Student: The target is a head-tail adaptor protein from Phyllobacteriaceae, and the site lies mostly on its β-strands.

Its sequence is: MAREPVDPGRLRTQFALQQLSAAPDAHGGFTEVWTHVAFVWGVVEATGPSEPVRAGDAEPVIARTIVLRADPRVQPAMRLIAGTERFIVGTVHDPDMTGRFLECRVETEVPA

The starting design, a helical minibinder of 93 residues, is: SLERAMQLIFTEMLMKMLKKPGKAEKNLEFLLEKEEGKKFLRELAKRTKDEIMREIAKMFLDQPERARESVQGNKQSREDFLAFLKAKRKALQ

Computed backbone of the complex, before any changes:
């Protein structure tokens, strides 16, 4: 059956889940900073195409798929970190309809 | 190095709290409310190149309610945090 559940034994990579938060700066305004939210278990799966889709002003992106143990704190626009790799979450869905996992389409973040 | 030693100290404090969350209040008070603890966290966040440890230190400084929840919250979250810290301690030693 193509809808078999994800094998949880494959979810052996630990990610730090982060979100952007507004922090006051020294000039009376705000800056965005990443803040820690939680640790989640998962795995980085497919390597995306080597030639990303370009729209006029778009920069190249490399899409990846990360499967995570289900966690309601995971939302689009958050960041996942494993070792030196950083991923921005784009979309999140249930890959096998069991409610136990999340499949995330992510993009690799280039270090600043 | 001083930065490595500060990471170990923070890691050990966090692990102690996560293993016994009902007895974590003294360490939480030190990290969240005492100036000496806040100075330690600010210096660690300034010195460390470990992005995850830096953002955890910043969570304790900037979001104390989330920091308390990370230590005294649900069992699965605490176990996941502890697993990270065990691996981190091994890498630092």
């Amino acid at each position: 059956m193509a809808r078999e559940p994800v094998d949880p034994g494959r979810l052996r990579t630990q990610f730090a889940l982060q979100q952007l938060s507004a922090a006051p700066d020294a000039h009376g305004g705000f800056t965005e900073v990443w803040t820690h939210v939680a640790f989640v278990w998962g795995v980085v799966e497919a390597t995306g195409p080597s030639e990303p889709v370009r729209a006029g002003d778009a920069e190249p992106v490399i899409a990846r798929t990360i499967v995570l143990r289900a966690d309601p704190r995971v939302q689009p626009a958050m960041r996942l970190i494993a070792g030196t790799e950083r991923f921005i979450v784009g979309t999140v869905h249930d890959p096998d309809m069991t409610g136990r996992f999340l499949e995330c389409r992510v993009e690799t973040e280039v270090p600043a | 190095s001083l930065e490595r030693a500060m990471q170990l100290i923070f890691t050990e404090m966090l692990m102690k709290m996560l293993k016994k969350p009902g007895k974590a209040e003294k360490n939480l008070e030190f990290l969240l409310e005492k100036e000496e603890g806040k100075k330690f966290l600010r210096e660690l966040a300034k010195r460390t190149k470990d992005e995850i440890m830096r953002e955890i230190a910043k969570m304790f400084l900037d979001q104390p309610e989330r920091a308390r929840e990370s230590v005294q919250g649900n069992k699965q979250s605490r176990e996941d945090f502890l697993a990270f810290l065990k691996a981190k301690r091994k890498a630092l030693q």

How are the mutants judged?

Tutor: Each is built on and compared with the reference, the best design so far, and only substitutions in a new reference carry forward. All structures and changes in binding are computed, not measured.

Student: What does S77D do?

Tutor: Predicted binding is much stronger, making this the reference. In binder helix 6, serine's hydrogen bond to target R73 becomes a salt bridge, which apparently outweighs the like charge of target D71 nearby.

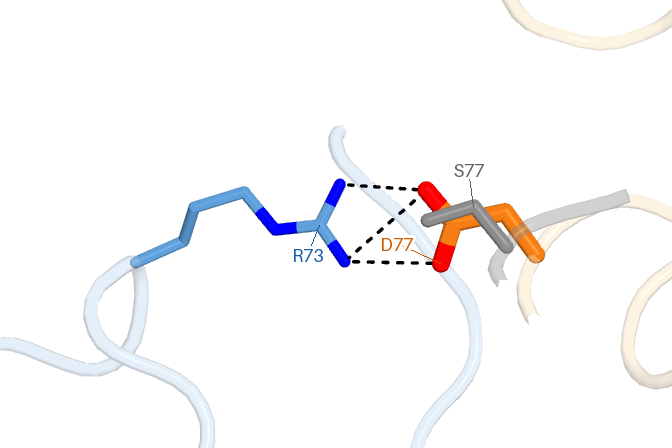
S77D beside target R73, with the old side chain gray, the new one orange and target residues blue. In every panel, a dashed line is a polar contact in that particular model; only those that persist from model to model count as bonds in the text.

Student: What about I52Q?

Tutor: It is predicted to impair binding severely. Isoleucine in helix 4 rests against target A16, F39 and I81, whereas the mutant cannot be placed reliably. A polar amide probably suits that hydrophobic patch poorly.

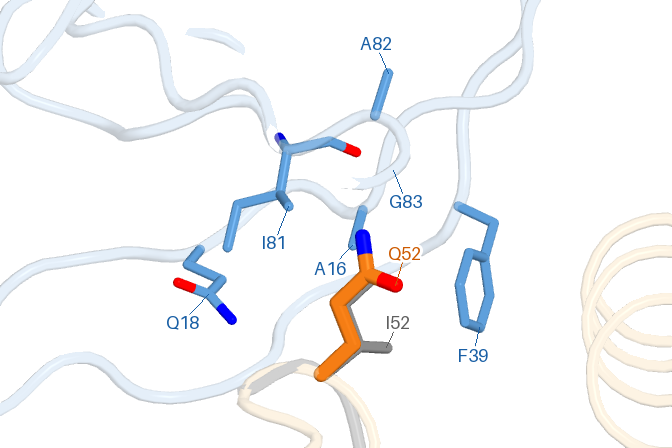
I52Q overlaid on the reference pose, near target A16, F39 and I81.

Student: And K58N/M59S?

Tutor: Predicted binding is stronger, and both enter the reference. In helix 4, lysine has no lasting contact, but asparagine touches target V33 and hydrogen-bonds to the backbone of target W34. Serine, like methionine, meets target H36, and binder E55 gains a backbone hydrogen bond to that histidine. Neither substitution can take sole credit.

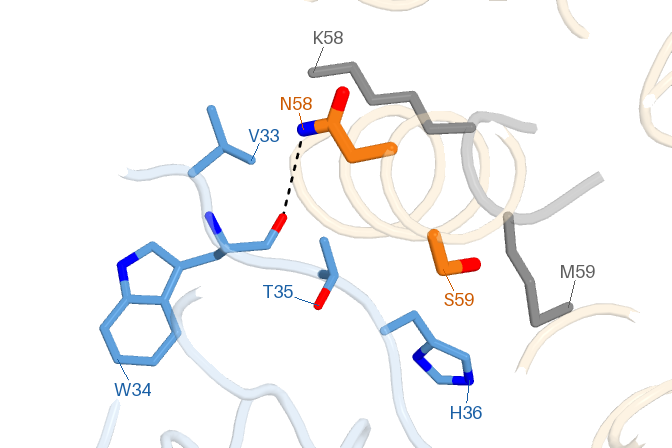
K58N/M59S with target V33, W34, T35 and H36.

Student: How does I52A/N58T fare?

Tutor: Predicted binding is far weaker. Alanine no longer reaches the hydrophobic patch, and threonine loses asparagine's hold on target V33 and W34. Either loss could be responsible.

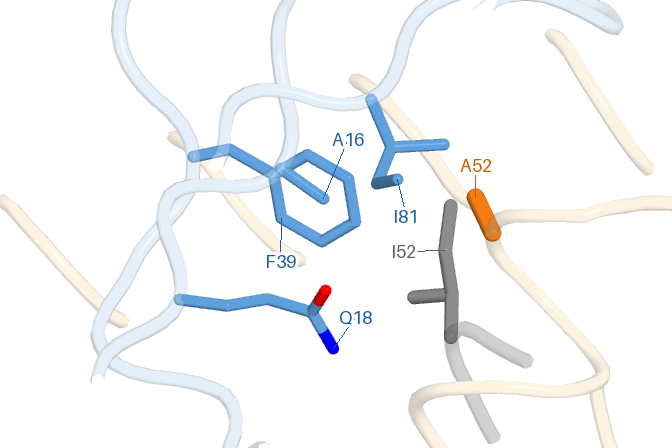
I52A with target A16, F39 and I81.

Student: What happens with R66Q/D80N?

Tutor: The pair is predicted to impair binding greatly. Binder R66, in helix 5, hydrogen-bonds to target Q19, T35 and the H36 backbone, while binder D80, in helix 6, bonds to target Q14 and W41. The neutral replacements may disrupt this network, but the mutant has no dependable pose to show how.

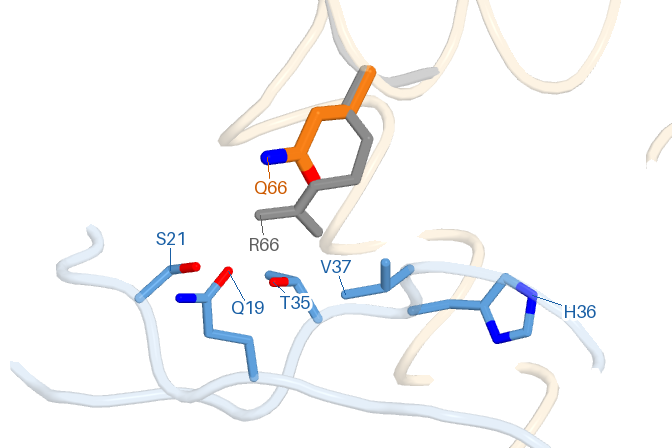
R66Q overlaid on the reference pose, near target Q19, T35, H36 and V37.

Student: And F81L?

Tutor: Here predicted binding is weaker. Leucine in helix 6 still lies against target F39, as phenylalanine does, though binder S59 loses touch with target H36. These contacts do not clearly explain the decline.

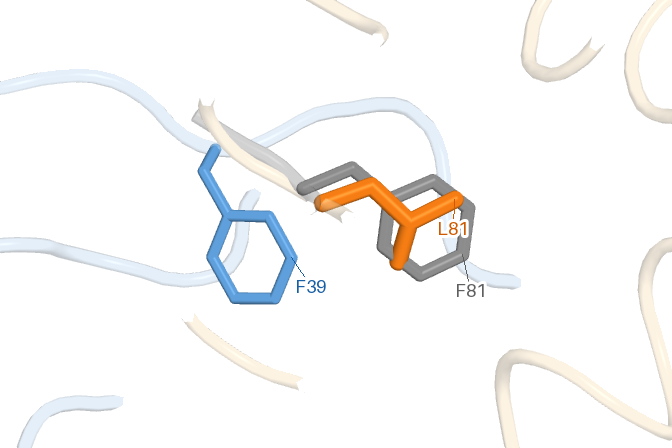
F81L beside target F39.

Student: What comes of E55G?

Tutor: It is predicted to improve binding and joins the reference. Glycine in helix 4 gives up glutamate's contacts with target Q18, W34, T35 and R79, keeping the backbone hydrogen bond to target H36. Meanwhile binder E51 gains a backbone hydrogen bond to target Q18 and a salt bridge with R79. Removing the side chain may let the helix settle better against the strands.

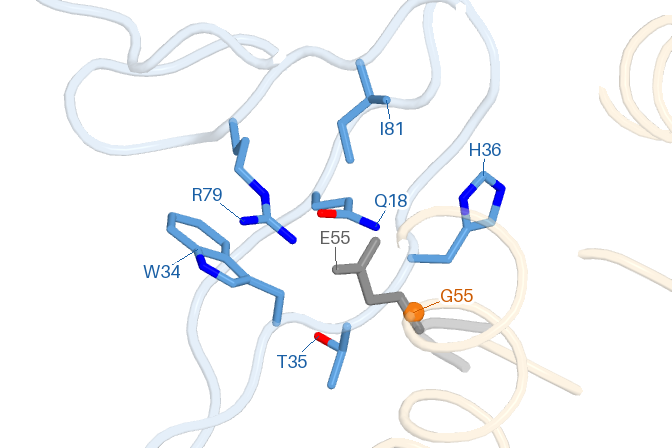
E55G with target Q18, W34, H36 and R79.

Student: How about I56R?

Tutor: Predicted binding becomes much weaker. Isoleucine in helix 4 sits against target H36, and with arginine no trustworthy arrangement emerges. A long, charged side chain probably fits badly there.

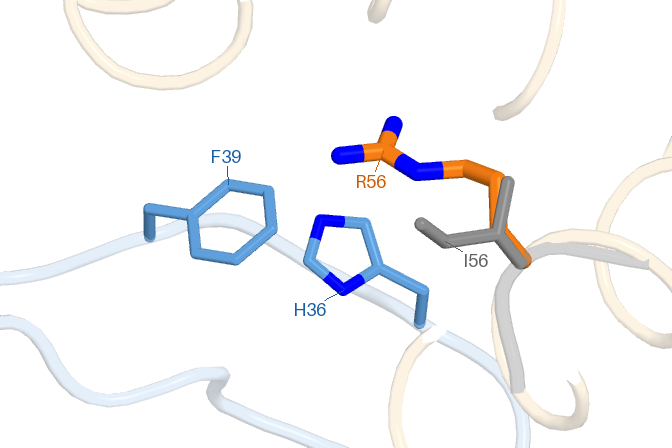
I56R overlaid on the reference pose, near target H36 and F39.

Student: And D77E/D80H?

Tutor: This mutant is predicted to impair binding sharply. The binder adopts a different pose, in which the aspartates' links to target R73, Q14 and W41 give way to contacts with target Q75 and Q19. This pair alone cannot tell us which substitution is responsible.

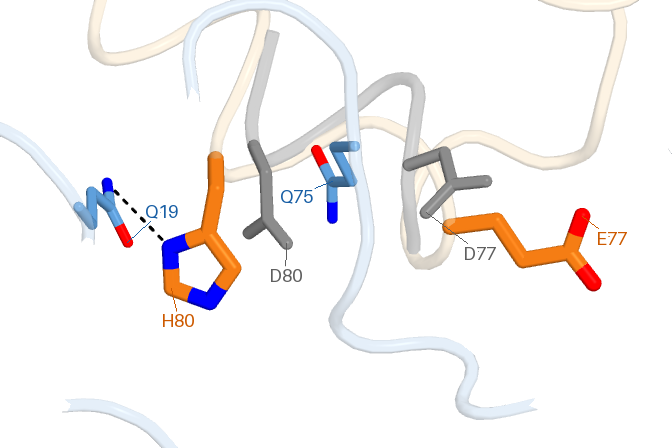
D77E/D80H near target Q19 and Q75, with the reference binder overlaid on the mutant's pose.

Student: What does F81W do?

Tutor: Predicted binding is about the same. Tryptophan keeps the contact with target F39 and also reaches H36, so the larger ring seems to fit without adding any benefit.

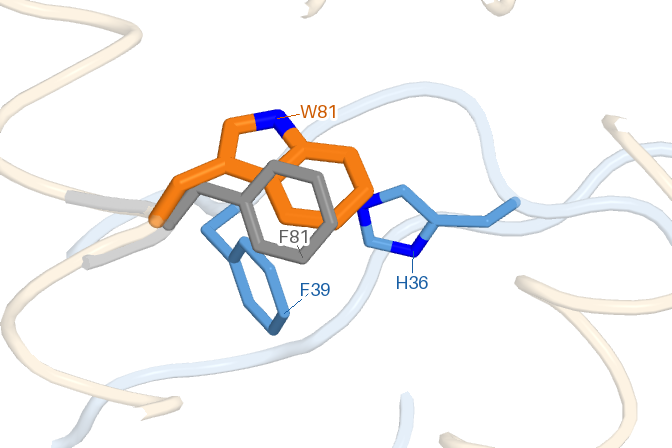
F81W with target H36 and F39.

Student: And E51Q/F81L?

Tutor: Together they leave predicted binding essentially unchanged. In helix 4, glutamine trades the salt bridge with target R79 for a hydrogen bond and touches target R86, while leucine stays against target F39. The earlier cost of F81L does not show, but both the reference and position 51 now differ, so the reason is unclear.

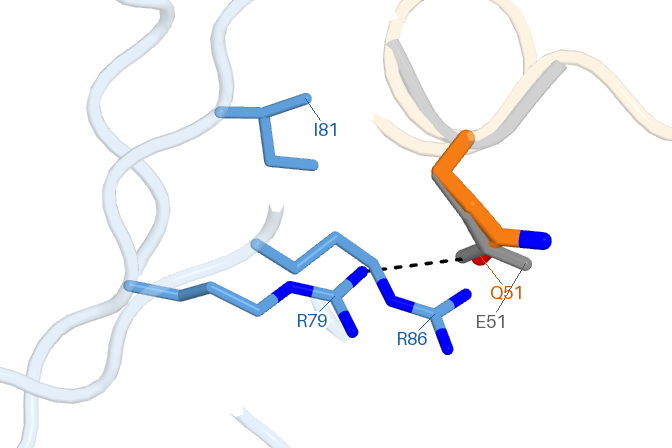
E51Q with target R79, I81 and R86.

Student: What about Q7E/F84Y?

Tutor: Little changes in predicted binding. Binder position 7, in helix 1, has no persistent target contact either way. In helix 6, tyrosine meets target F39 as phenylalanine does, suggesting that the added hydroxyl is tolerated.

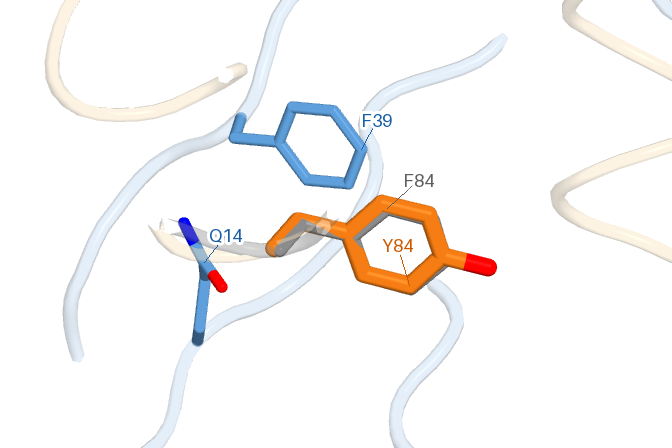
F84Y with target Q14 and F39.

Student: What does D77E do alone?

Tutor: Predicted binding holds steady. The longer acid preserves the salt bridge with target R73. That points to D80H, alone or in combination, as the likely problem in D77E/D80H.

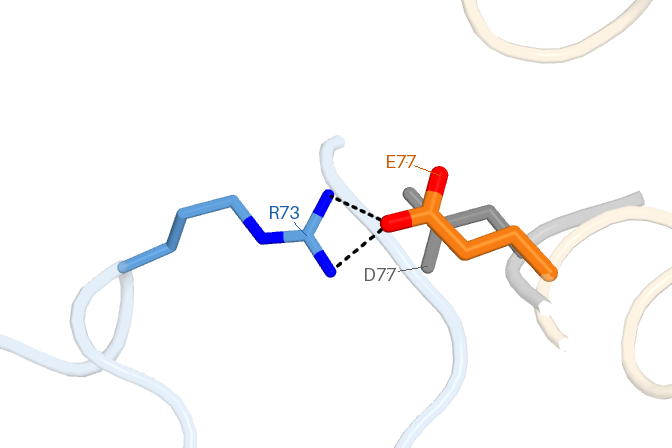
D77E beside target R73.

Student: And D62S/D77R?

Tutor: Predicted binding is far weaker. In the reference, binder D62 in helix 4 touches target A23 and binder D77 pairs with target R73, but the mutant's placement is uncertain. Repulsion between the two arginines is plausible, although D62S may contribute.

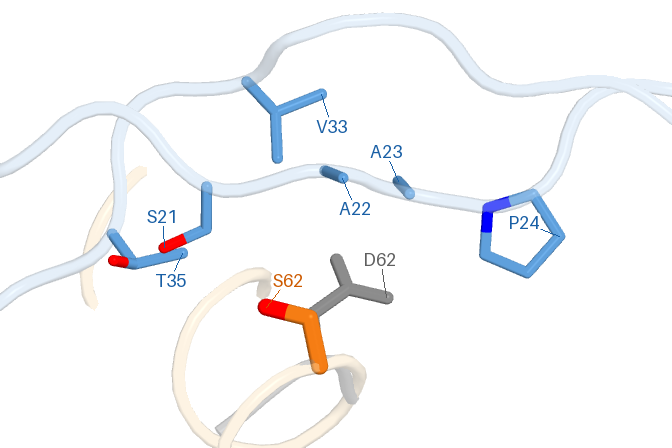
D62S overlaid on the reference pose, near target A23, P24 and V33.

Student: How does E51D compare?

Tutor: It makes no real difference to predicted binding. Aspartate keeps the backbone hydrogen bond to target Q18 and moves the salt bridge from target R79 to R86. Either arginine seems an adequate partner.

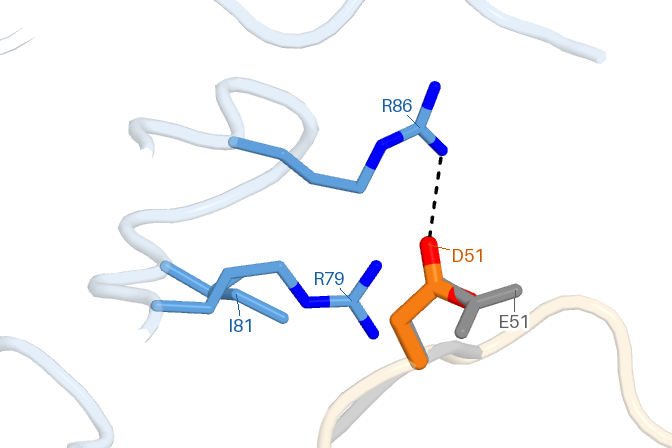
E51D with target R79, I81 and R86.

Student: What about D77T?

Tutor: Predicted binding stays level. Threonine hydrogen-bonds to target R73 in place of the salt bridge, so a negative charge is apparently not essential. Serine also makes such a bond, and the contacts do not explain why it fares worse in the starting design.

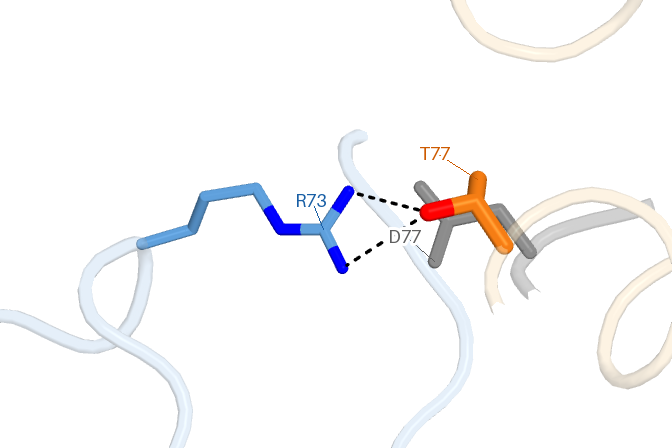
D77T beside target R73.

Student: And S59M/D62Y?

Tutor: The pair is predicted neither to improve nor to impair binding appreciably. Methionine retains serine's contact with target H36, and tyrosine extends beyond target A23 onto P24 and V33. Covering more surface brings no evident gain here.

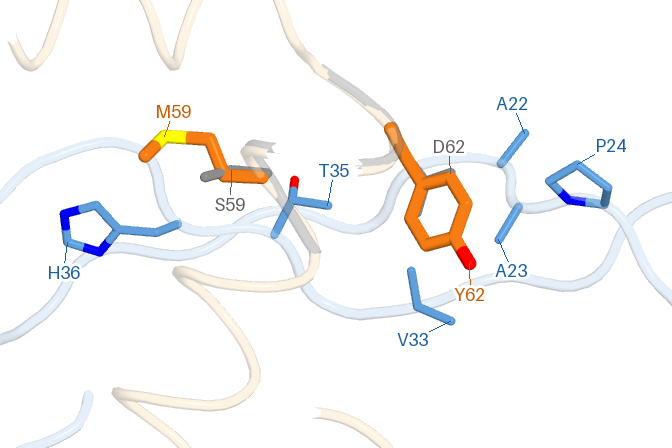
S59M/D62Y with target A23, P24, V33 and H36.

Student: What does F81E do?

Tutor: Predicted binding is much the same. Glutamate stays against target F39 and adds packing and a hydrogen bond with target H36, which may compensate for the lost ring.

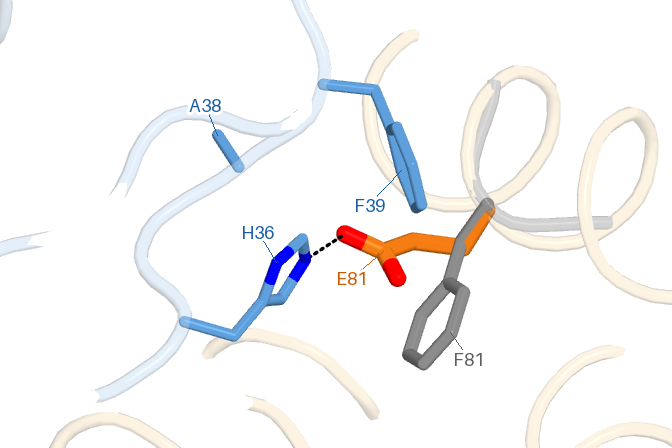
F81E with target H36, A38 and F39.

Student: What happens with S59M/Q63K?

Tutor: Predicted binding remains comparable. Methionine again meets target H36. In the binder loop after helix 4, lysine loses glutamine's hydrogen bond to target S21 but still touches T35, so that bond looks dispensable in this pairing.

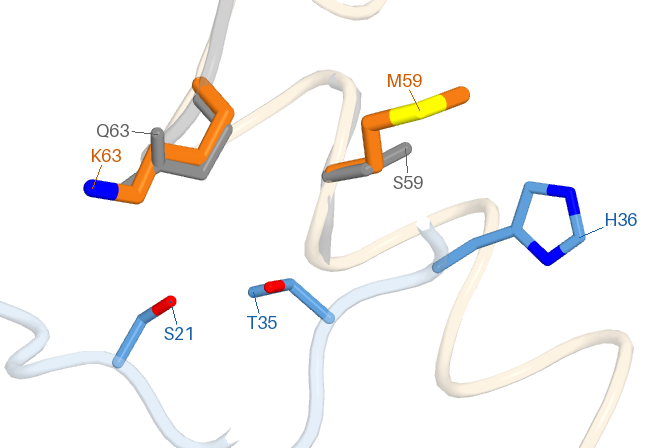
S59M/Q63K with target S21, T35 and H36.

Student: Which design is best overall?

Tutor: The one carrying E55G/K58N/M59S/S77D, whose predicted binding is much stronger than the starting design's, with a confidently modelled interface.

Its sequence is: SLERAMQLIFTEMLMKMLKKPGKAEKNLEFLLEKEEGKKFLRELAKRTKDEIMRGIANSFLDQPERARESVQGNKQDREDFLAFLKAKRKALQ

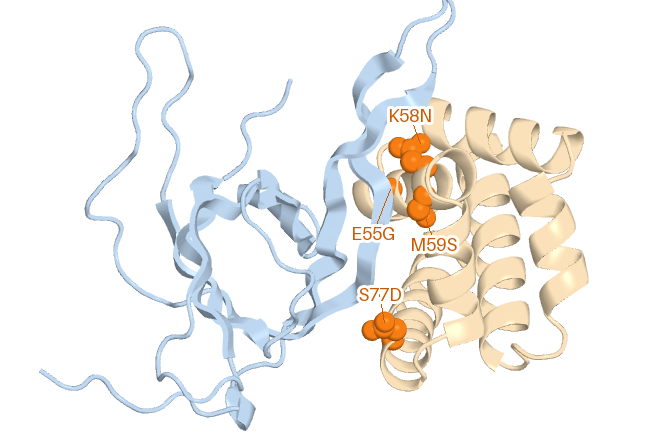
The final complex, with the target pale blue, the binder pale orange and side chains that differ from the start as orange spheres.

Student: So what does this target want from a binder?

Tutor: In helix 4, the predictions favor hydrophobic I52 against target A16, F39 and I81, hydrophobic I56 against target H36, and glycine at 55. They also favor N58 together with S59, the asparagine bonding to the target's backbone.

On the polar side, they favor keeping binder R66 by target Q19 and T35, binder D80 by target Q14 and W41, and an acid or threonine at 77 facing target R73. Binder F81 and F84 cover target F39 and accept other aromatic rings, with glutamate also tolerated at 81. Binder positions 51, 59, 62 and 63 allow some variety.

The predictions argue against glutamine at 52, arginine at 56 and, less firmly, leucine at 81. Paired substitutions also caution against shrinking I52, replacing R66 or D80, or setting a positive charge opposite target R73.